# Mutating a minibinder against a zinc-ribbon protein

The target is a zinc-ribbon domain-containing protein from the Rhizobium/Agrobacterium group.

Target sequence: MNDELPKWTDKIPWLSYHKGEIACFWCPKCRKAKNYNVDSMLEVLGDISIRSLPDIVAKGAGCPDHAKTGWDRCKMEPAYDAFVKLEWSPEVKIPKGYFELGDTTIDRISEWQILHAVCRCGALRYVNKQQLLQKYGVGARTKDLERRLKCRRCKKRGLAVFIFMSEKR

Starting binder sequence: MREDIERVRAYFQAQDREILITRAYRAGDYVHFDVVVVGPAGVVFDDEPEPEAIPVTASVRLDGGVDDVQVRAR

Co-folded model of the target and the binder:
């Protein structure tokens, strides 16, 4: 017997109640998933009703059925945990066992330094050094590349830095 | 419930994948999460394309035992 948990739309109708959160959407029909920074949405859309968001998101995501009605209509819907609050820090917190990489070139990163990137929101990801070399070349500086980082969790740019851990032997 | 969600997120983050939870329900001894796997987790370069989403169901035991996350296609 299935017990479904409440959806986010049951309680708070206005976008402004979700400041500092990430809005998450998914369409099972066109298989598109999109995440949006609520603060950015407020700047563009104003304090609209959350019930209006699926249609707006479907159009903006390029769902081919966004204008259709009836059984052919777009099925864009909020995720179960549609609004995610992330803990923000004014400074990046370096996880235990990691070290800040600093400003260097990609080719000077040692083979034993396993490269990662970490965002102020705490999102952490492995970075493949060889892919960086192939894409940006040996002389690319890590601090310049940090400006090209964005976080898929919090949807902000420029809040991530390169870090590394030592390879275990 | 919140601990269960974090167990599922950690399972996919260990595989370098970010998820969206689209539904959660209890059945038998399990909590089931309908999940969309959306691609590399966390920090990416600004020119990376959006990956295709993969729907799965991830299940954990209600009793809080030390169980692996069980994943099946949907």

Every complex here is a computed model, and every binding outcome is a prediction rather than a measurement.

## Mutant 1

Q: What do L20I and Y25W do in the binder's first strand?

A: Together they are predicted to be tolerated. Ile20 rests against target Ala79, whereas leucine met Cys24, and the bulkier Trp25 loses tyrosine's contact with target Asn2. With no net gain, the starting sequence remains the working design.

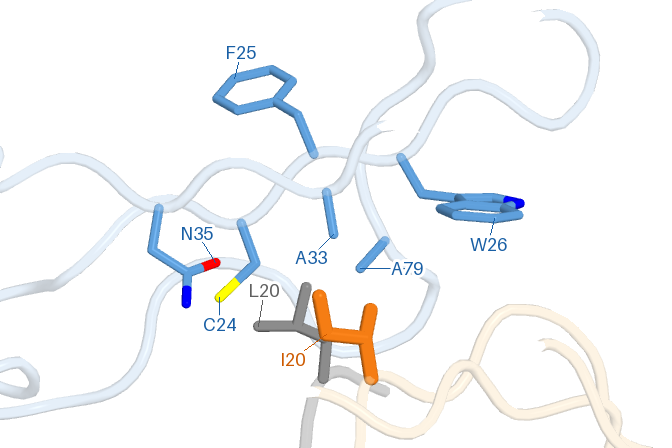
L20I near target Cys24, Ala33 and Ala79, with the old side chain gray, the new one orange and target residues blue. Dashes in these pictures mark polar contacts in a single prediction; the text counts only contacts that most of the models share.

## Mutant 2

Q: What happens when A53S adds a hydroxyl to a binder loop?

A: Predicted binding is about the same. Alanine lay against target Trp26, while serine only grazes target Arg31 and Ala33. Binder Leu20 picks up target Ala79, but the mutation is not kept.

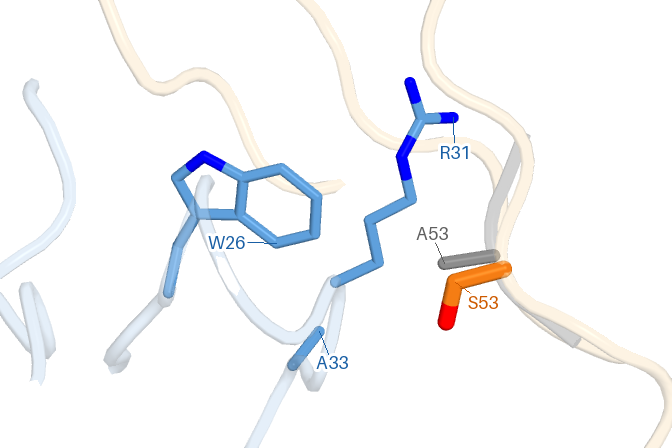
A53S with target Trp26, Arg31 and Ala33.

## Mutant 3

Q: How do L20V in the first strand and V38I in the second fare together?

A: The modelled interaction gets stronger, and both join the working design. Position 20 trades target Cys24 for Ala33, while position 38 still makes only glancing contact. Elsewhere, binder Arg2, Ile5 and the Ile21 backbone engage target Asp81, as binder Ala53 and Pro55 lose their packing. The binder may be settling differently, but neither mutation can be credited alone.

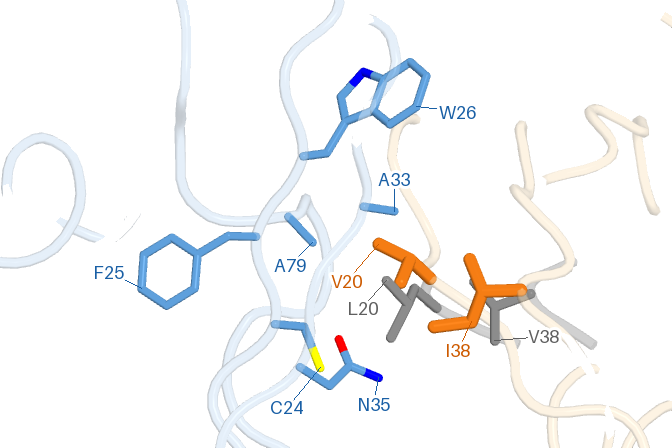
L20V and V38I with target Cys24, Ala33 and Asn35.

## Mutant 4

Q: What comes of larger side chains, with T22M in the first strand and P40W in a loop?

A: The pair is predicted to diminish binding and is dropped. Met22 keeps threonine's contact with target Trp26 and adds a backbone hydrogen bond to target Tyr80. Trp40, like proline, lies against target Arg125. These contacts do not explain the decline.

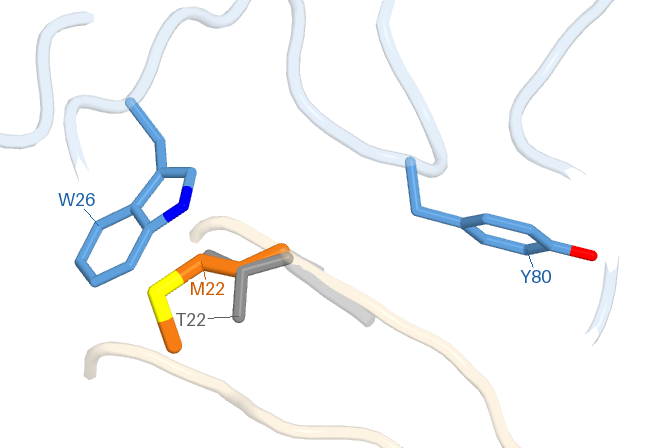
T22M beside target Trp26 and Tyr80.

## Mutant 5

Q: What is the effect of M1R at the binder's N-terminus with D46Y just after its third strand?

A: The predicted effect is negative, so neither is kept. Arg1 loses methionine's hydrophobic contact with target Leu5. Tyr46 retains the backbone hydrogen bond to target Arg148 and adds packing against Lys150, but a neutral ring cannot replace aspartate's salt bridges to target Arg148 and Arg157. Binder Phe45 also parts from target Phe162. Either mutation could be responsible.

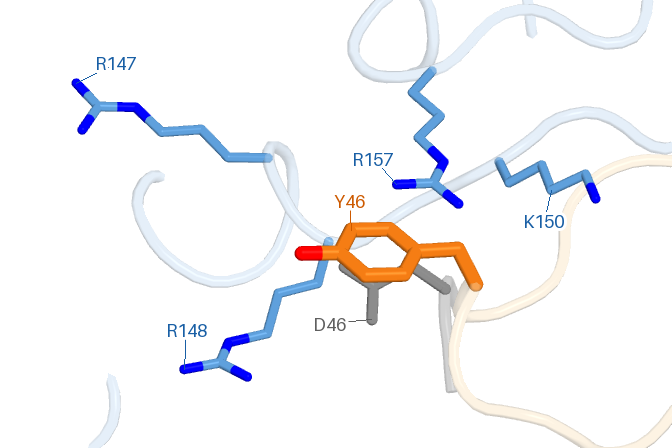
D46Y among target Arg148, Lys150 and Arg157.

## Mutant 6

Q: Does I38M, a more flexible side chain in the second strand, matter?

A: The calculation is indifferent to it. Isoleucine brushes target Ala33 and Asn35, and methionine only Ala33, so little seems to be at stake. Ile38 stays.

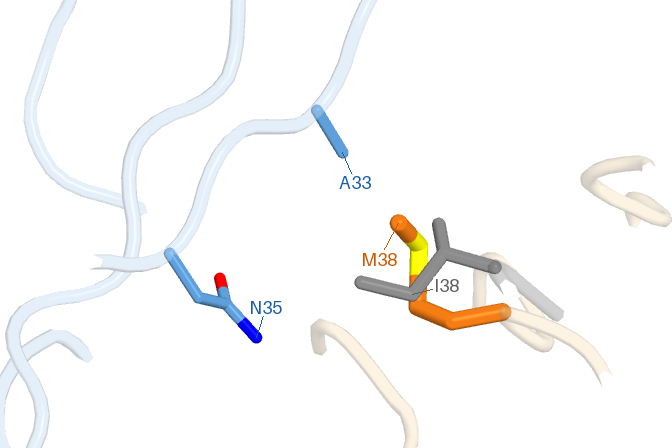
I38M near target Ala33 and Asn35.

## Mutant 7

Q: How does V44L in the third strand fare?

A: It is predicted to be tolerated, without earning a place in the working design. Leucine keeps the backbone hydrogen bond to target Lys150 and the packing against Arg152, but no longer packs against target Arg125 or Lys150. Its neighbours Val43 and Phe45 shed some contacts, perhaps offset by a new salt bridge from binder Glu48 to target Arg152.

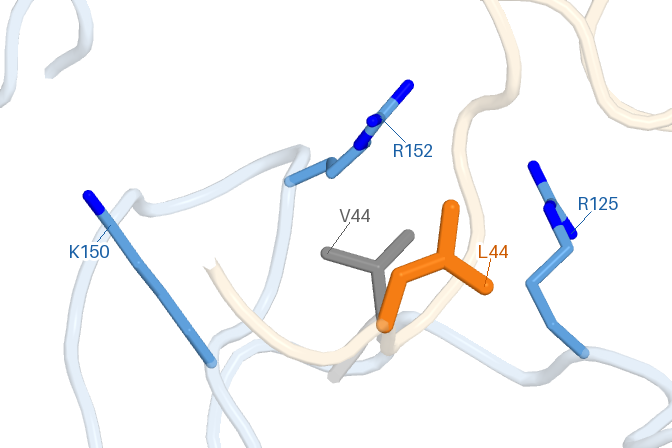
V44L with target Arg125, Lys150 and Arg152.

## Mutant 8

Q: What if A24Y puts an aromatic ring on the first strand?

A: The mutation is disfavored by the calculation, and Ala24 stays. Tyrosine keeps alanine's contact with target Tyr80 and adds packing and a hydrogen bond with target Glu4. However, binder Met1, Val20 and Ile21 lose their packing against target Leu5, Ala33 and Asp81, respectively. The ring probably makes room for itself at the expense of the surrounding fit.

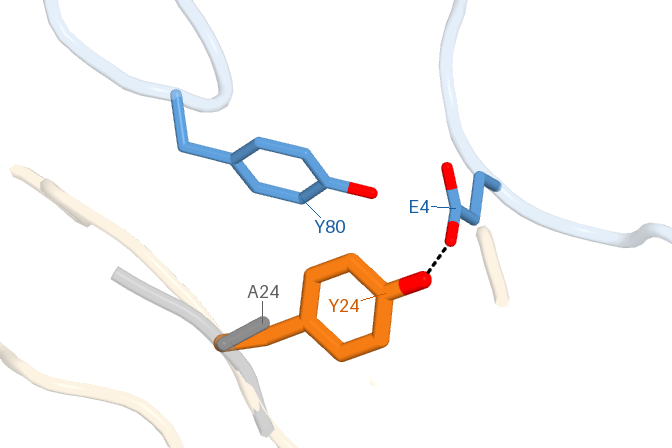
A24Y beside target Glu4 and Tyr80.

## Mutant 9

Q: What does P55E do in the fourth strand?

A: It is predicted to boost binding and enters the working design. Pro55 had no lasting contact with the target, whereas glutamate forms a salt bridge with target Arg31. That charge pairing is the likely reason, though replacing proline may also suit the strand.

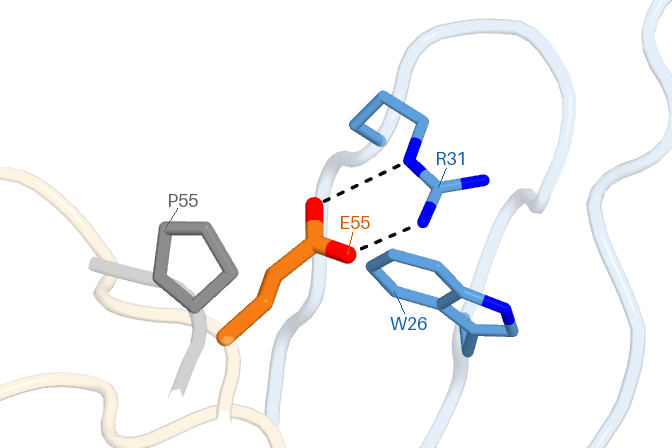
P55E with target Trp26 and Arg31.

## Mutant 10

Q: What follows when R74Q removes a positive charge from the binder's last residue?

A: The modelled interaction is essentially unchanged, so Arg74 remains. The arginine sits near the similarly charged target Arg31, which glutamine only skims. Any repulsion at this chain end appears to cost little.

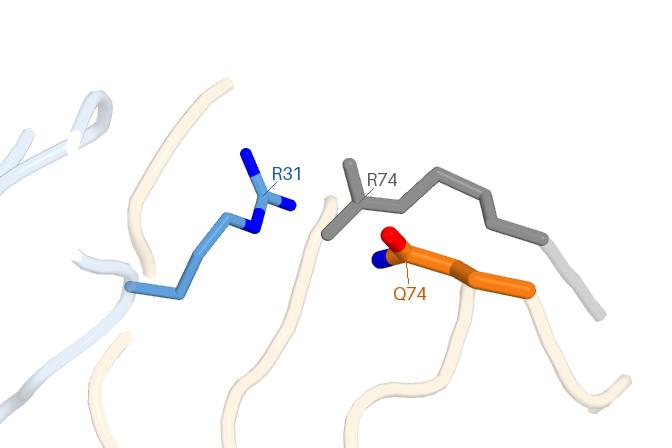
R74Q near target Arg31.

## Mutant 11

Q: How do G42Y and E48D, in the loops flanking the third strand, perform?

A: Their predicted effect is neutral, and neither is retained. Tyr42 preserves glycine's backbone hydrogen bond to target Arg152 and leans on target Arg125. The shorter acid at position 48 switches its salt bridge from target Arg125 to Lys135. Binder Glu18 gains a bridge to target Lys155 while binder Val43 and Val44 lose some packing, so the changes may cancel.

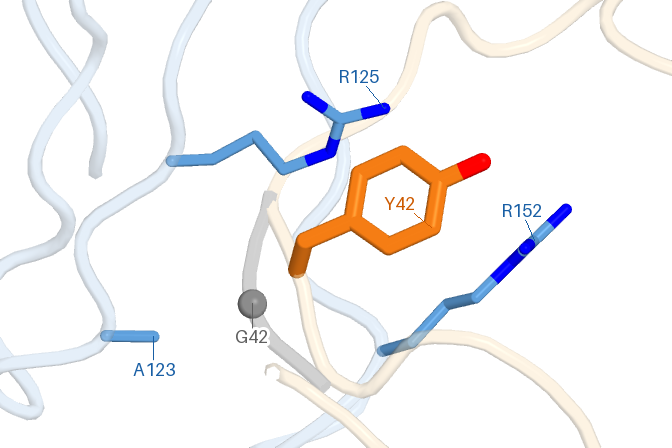
G42Y with target Ala123, Arg125 and Arg152.

## Mutant 12

Q: What about R9K in the binder's helix, combined with P49I in a loop?

A: The modelled interaction gets weaker, and both are discarded. Lys9 still pairs with target Asp81 but lacks arginine's contact with Val84. Ile49 loses the hydrogen bond that proline's backbone accepted from target Arg152. Binder Ile5 and Ile21 also stop packing against target Asp81. These losses plausibly add up, though their shares cannot be separated.

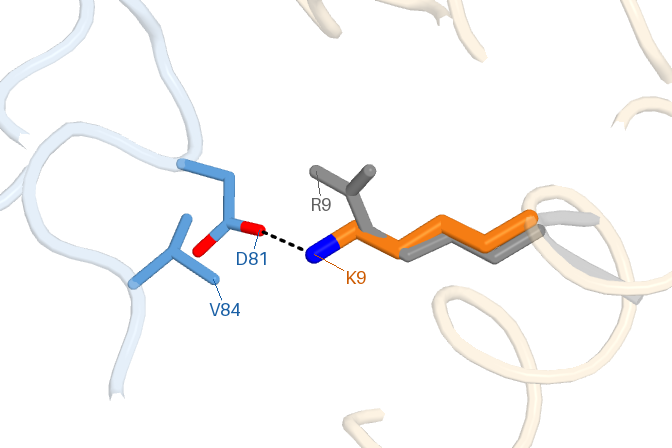
R9K near target Asp81 and Val84, with the old binder laid onto the new pose.

## Mutant 13

Q: What results from R26F in the first strand and V44I in the third?

A: Predicted binding holds level, and the working design is unchanged. Phe26 keeps the backbone hydrogen bond to target Asp3 and adds contact with Leu5. Ile44 holds target Lys150 and Arg152 as valine did, but loses Arg125. Binder Glu18 gains salt bridges to target Arg152 and Lys155, and binder Ala41 a backbone hydrogen bond to target Arg153, with no evident net benefit.

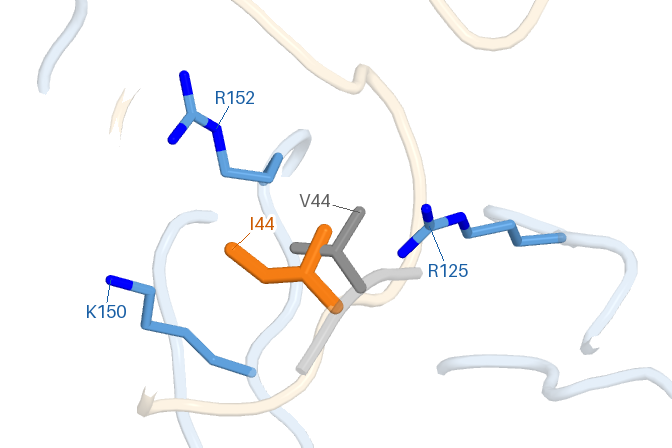
V44I among target Arg125, Lys150 and Arg152.

## Mutant 14

Q: Does shortening an acidic loop residue with E50D make a difference?

A: It is predicted to be tolerated but no better, and is not adopted. Asp50 forms a salt bridge with target Arg152, which glutamate scarcely reached, and binder Glu18 pairs with target Lys155. Surface salt bridges often do little more than repay the cost of displacing water, which may apply here.

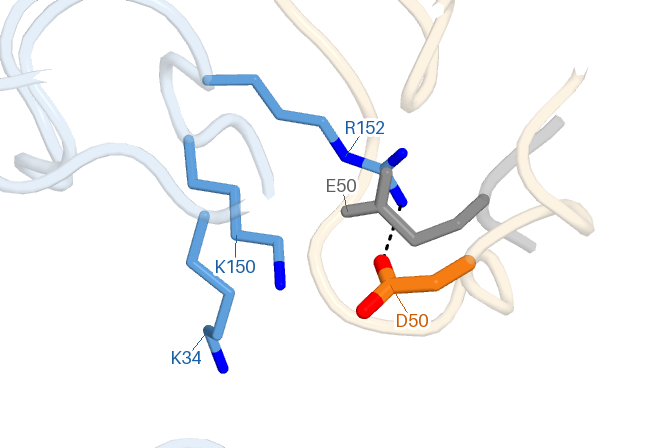
E50D with target Lys34, Lys150 and Arg152.

## Mutant 15

Q: What happens when Q13E turns an amide into an acid in the binder's helix?

A: It is predicted to be highly advantageous and is kept. Gln13 had no steady partner on the target, while the similarly sized glutamate forms a salt bridge with target Arg153. Binder Glu18 bridges to target Arg152 and Lys155, and the binder's Ile19 backbone bonds to target Asn35. Binder Glu48 loses its bridge to target Arg125, and binder Val43 and Val44 lose some packing. Since the same Glu18 bridges appear in mutant 13 without a gain, the pairing with Arg153 is the likelier cause.

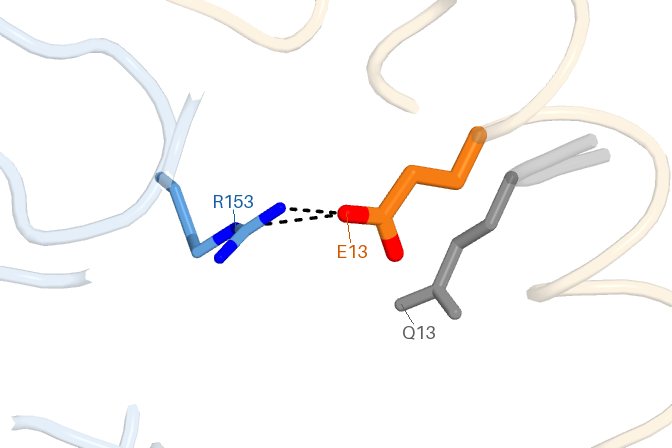
Q13E beside target Arg153.

## What this target wants from a binder

The best design carries L20V, V38I, P55E and Q13E. The calculation favors it over the start by a wide margin and models its interface with confidence.

Final binder sequence: MREDIERVRAYFEAQDREIVITRAYRAGDYVHFDVVVIGPAGVVFDDEPEPEAIEVTASVRLDGGVDDVQVRAR

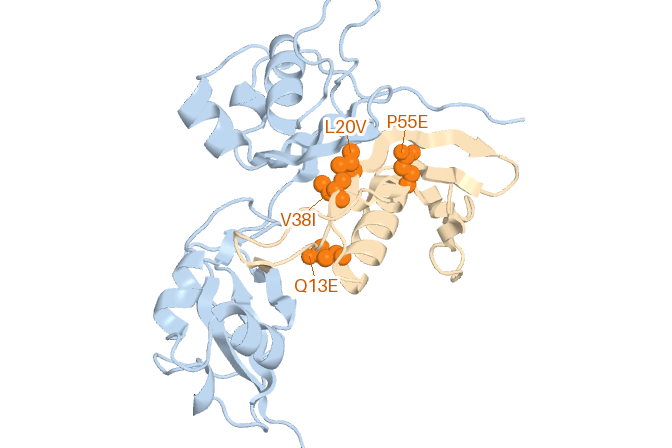
The final complex, with the target pale blue, the binder pale orange and side chains that differ from the start as orange spheres.

The predictions favor acidic side chains placed against the target's arginines. The clearest cases are binder Glu13 with target Arg153 and binder Glu55 with target Arg31, each a single mutation at a previously unengaged position. Binder Asp16, Asp46 and Asp47 meet other basic residues. Around target Asp81 the charges reverse, with binder Arg2 and Arg9 as partners.

The favored design also pairs backbone hydrogen bonds with hydrophobic packing. Binder Gly42, Val44 and Asp46 bond to the backbone of target Arg152, Lys150 and Arg148. Between them, binder Val43 fits against target Ala117, Cys119, Leu149 and Ala160, and binder Phe45 against target Leu132, Tyr136 and Phe162; neither is mutated, so their value is inferred from contacts. On the first strand, binder Ile21 bonds to the backbone of target Tyr80 and Asp81, with compact side chains nearby at positions 20 and 24. Positions 38 and 44 accept the similar hydrophobic residues tried.

The predictions disfavor tyrosine at binder position 24. They also disfavor T22M with P40W, M1R with D46Y, and R9K with P49I, each tested only as a pair. Extra contacts, even salt bridges, do not reliably raise predicted binding, so each is best weighed against what the rest of the interface gives up.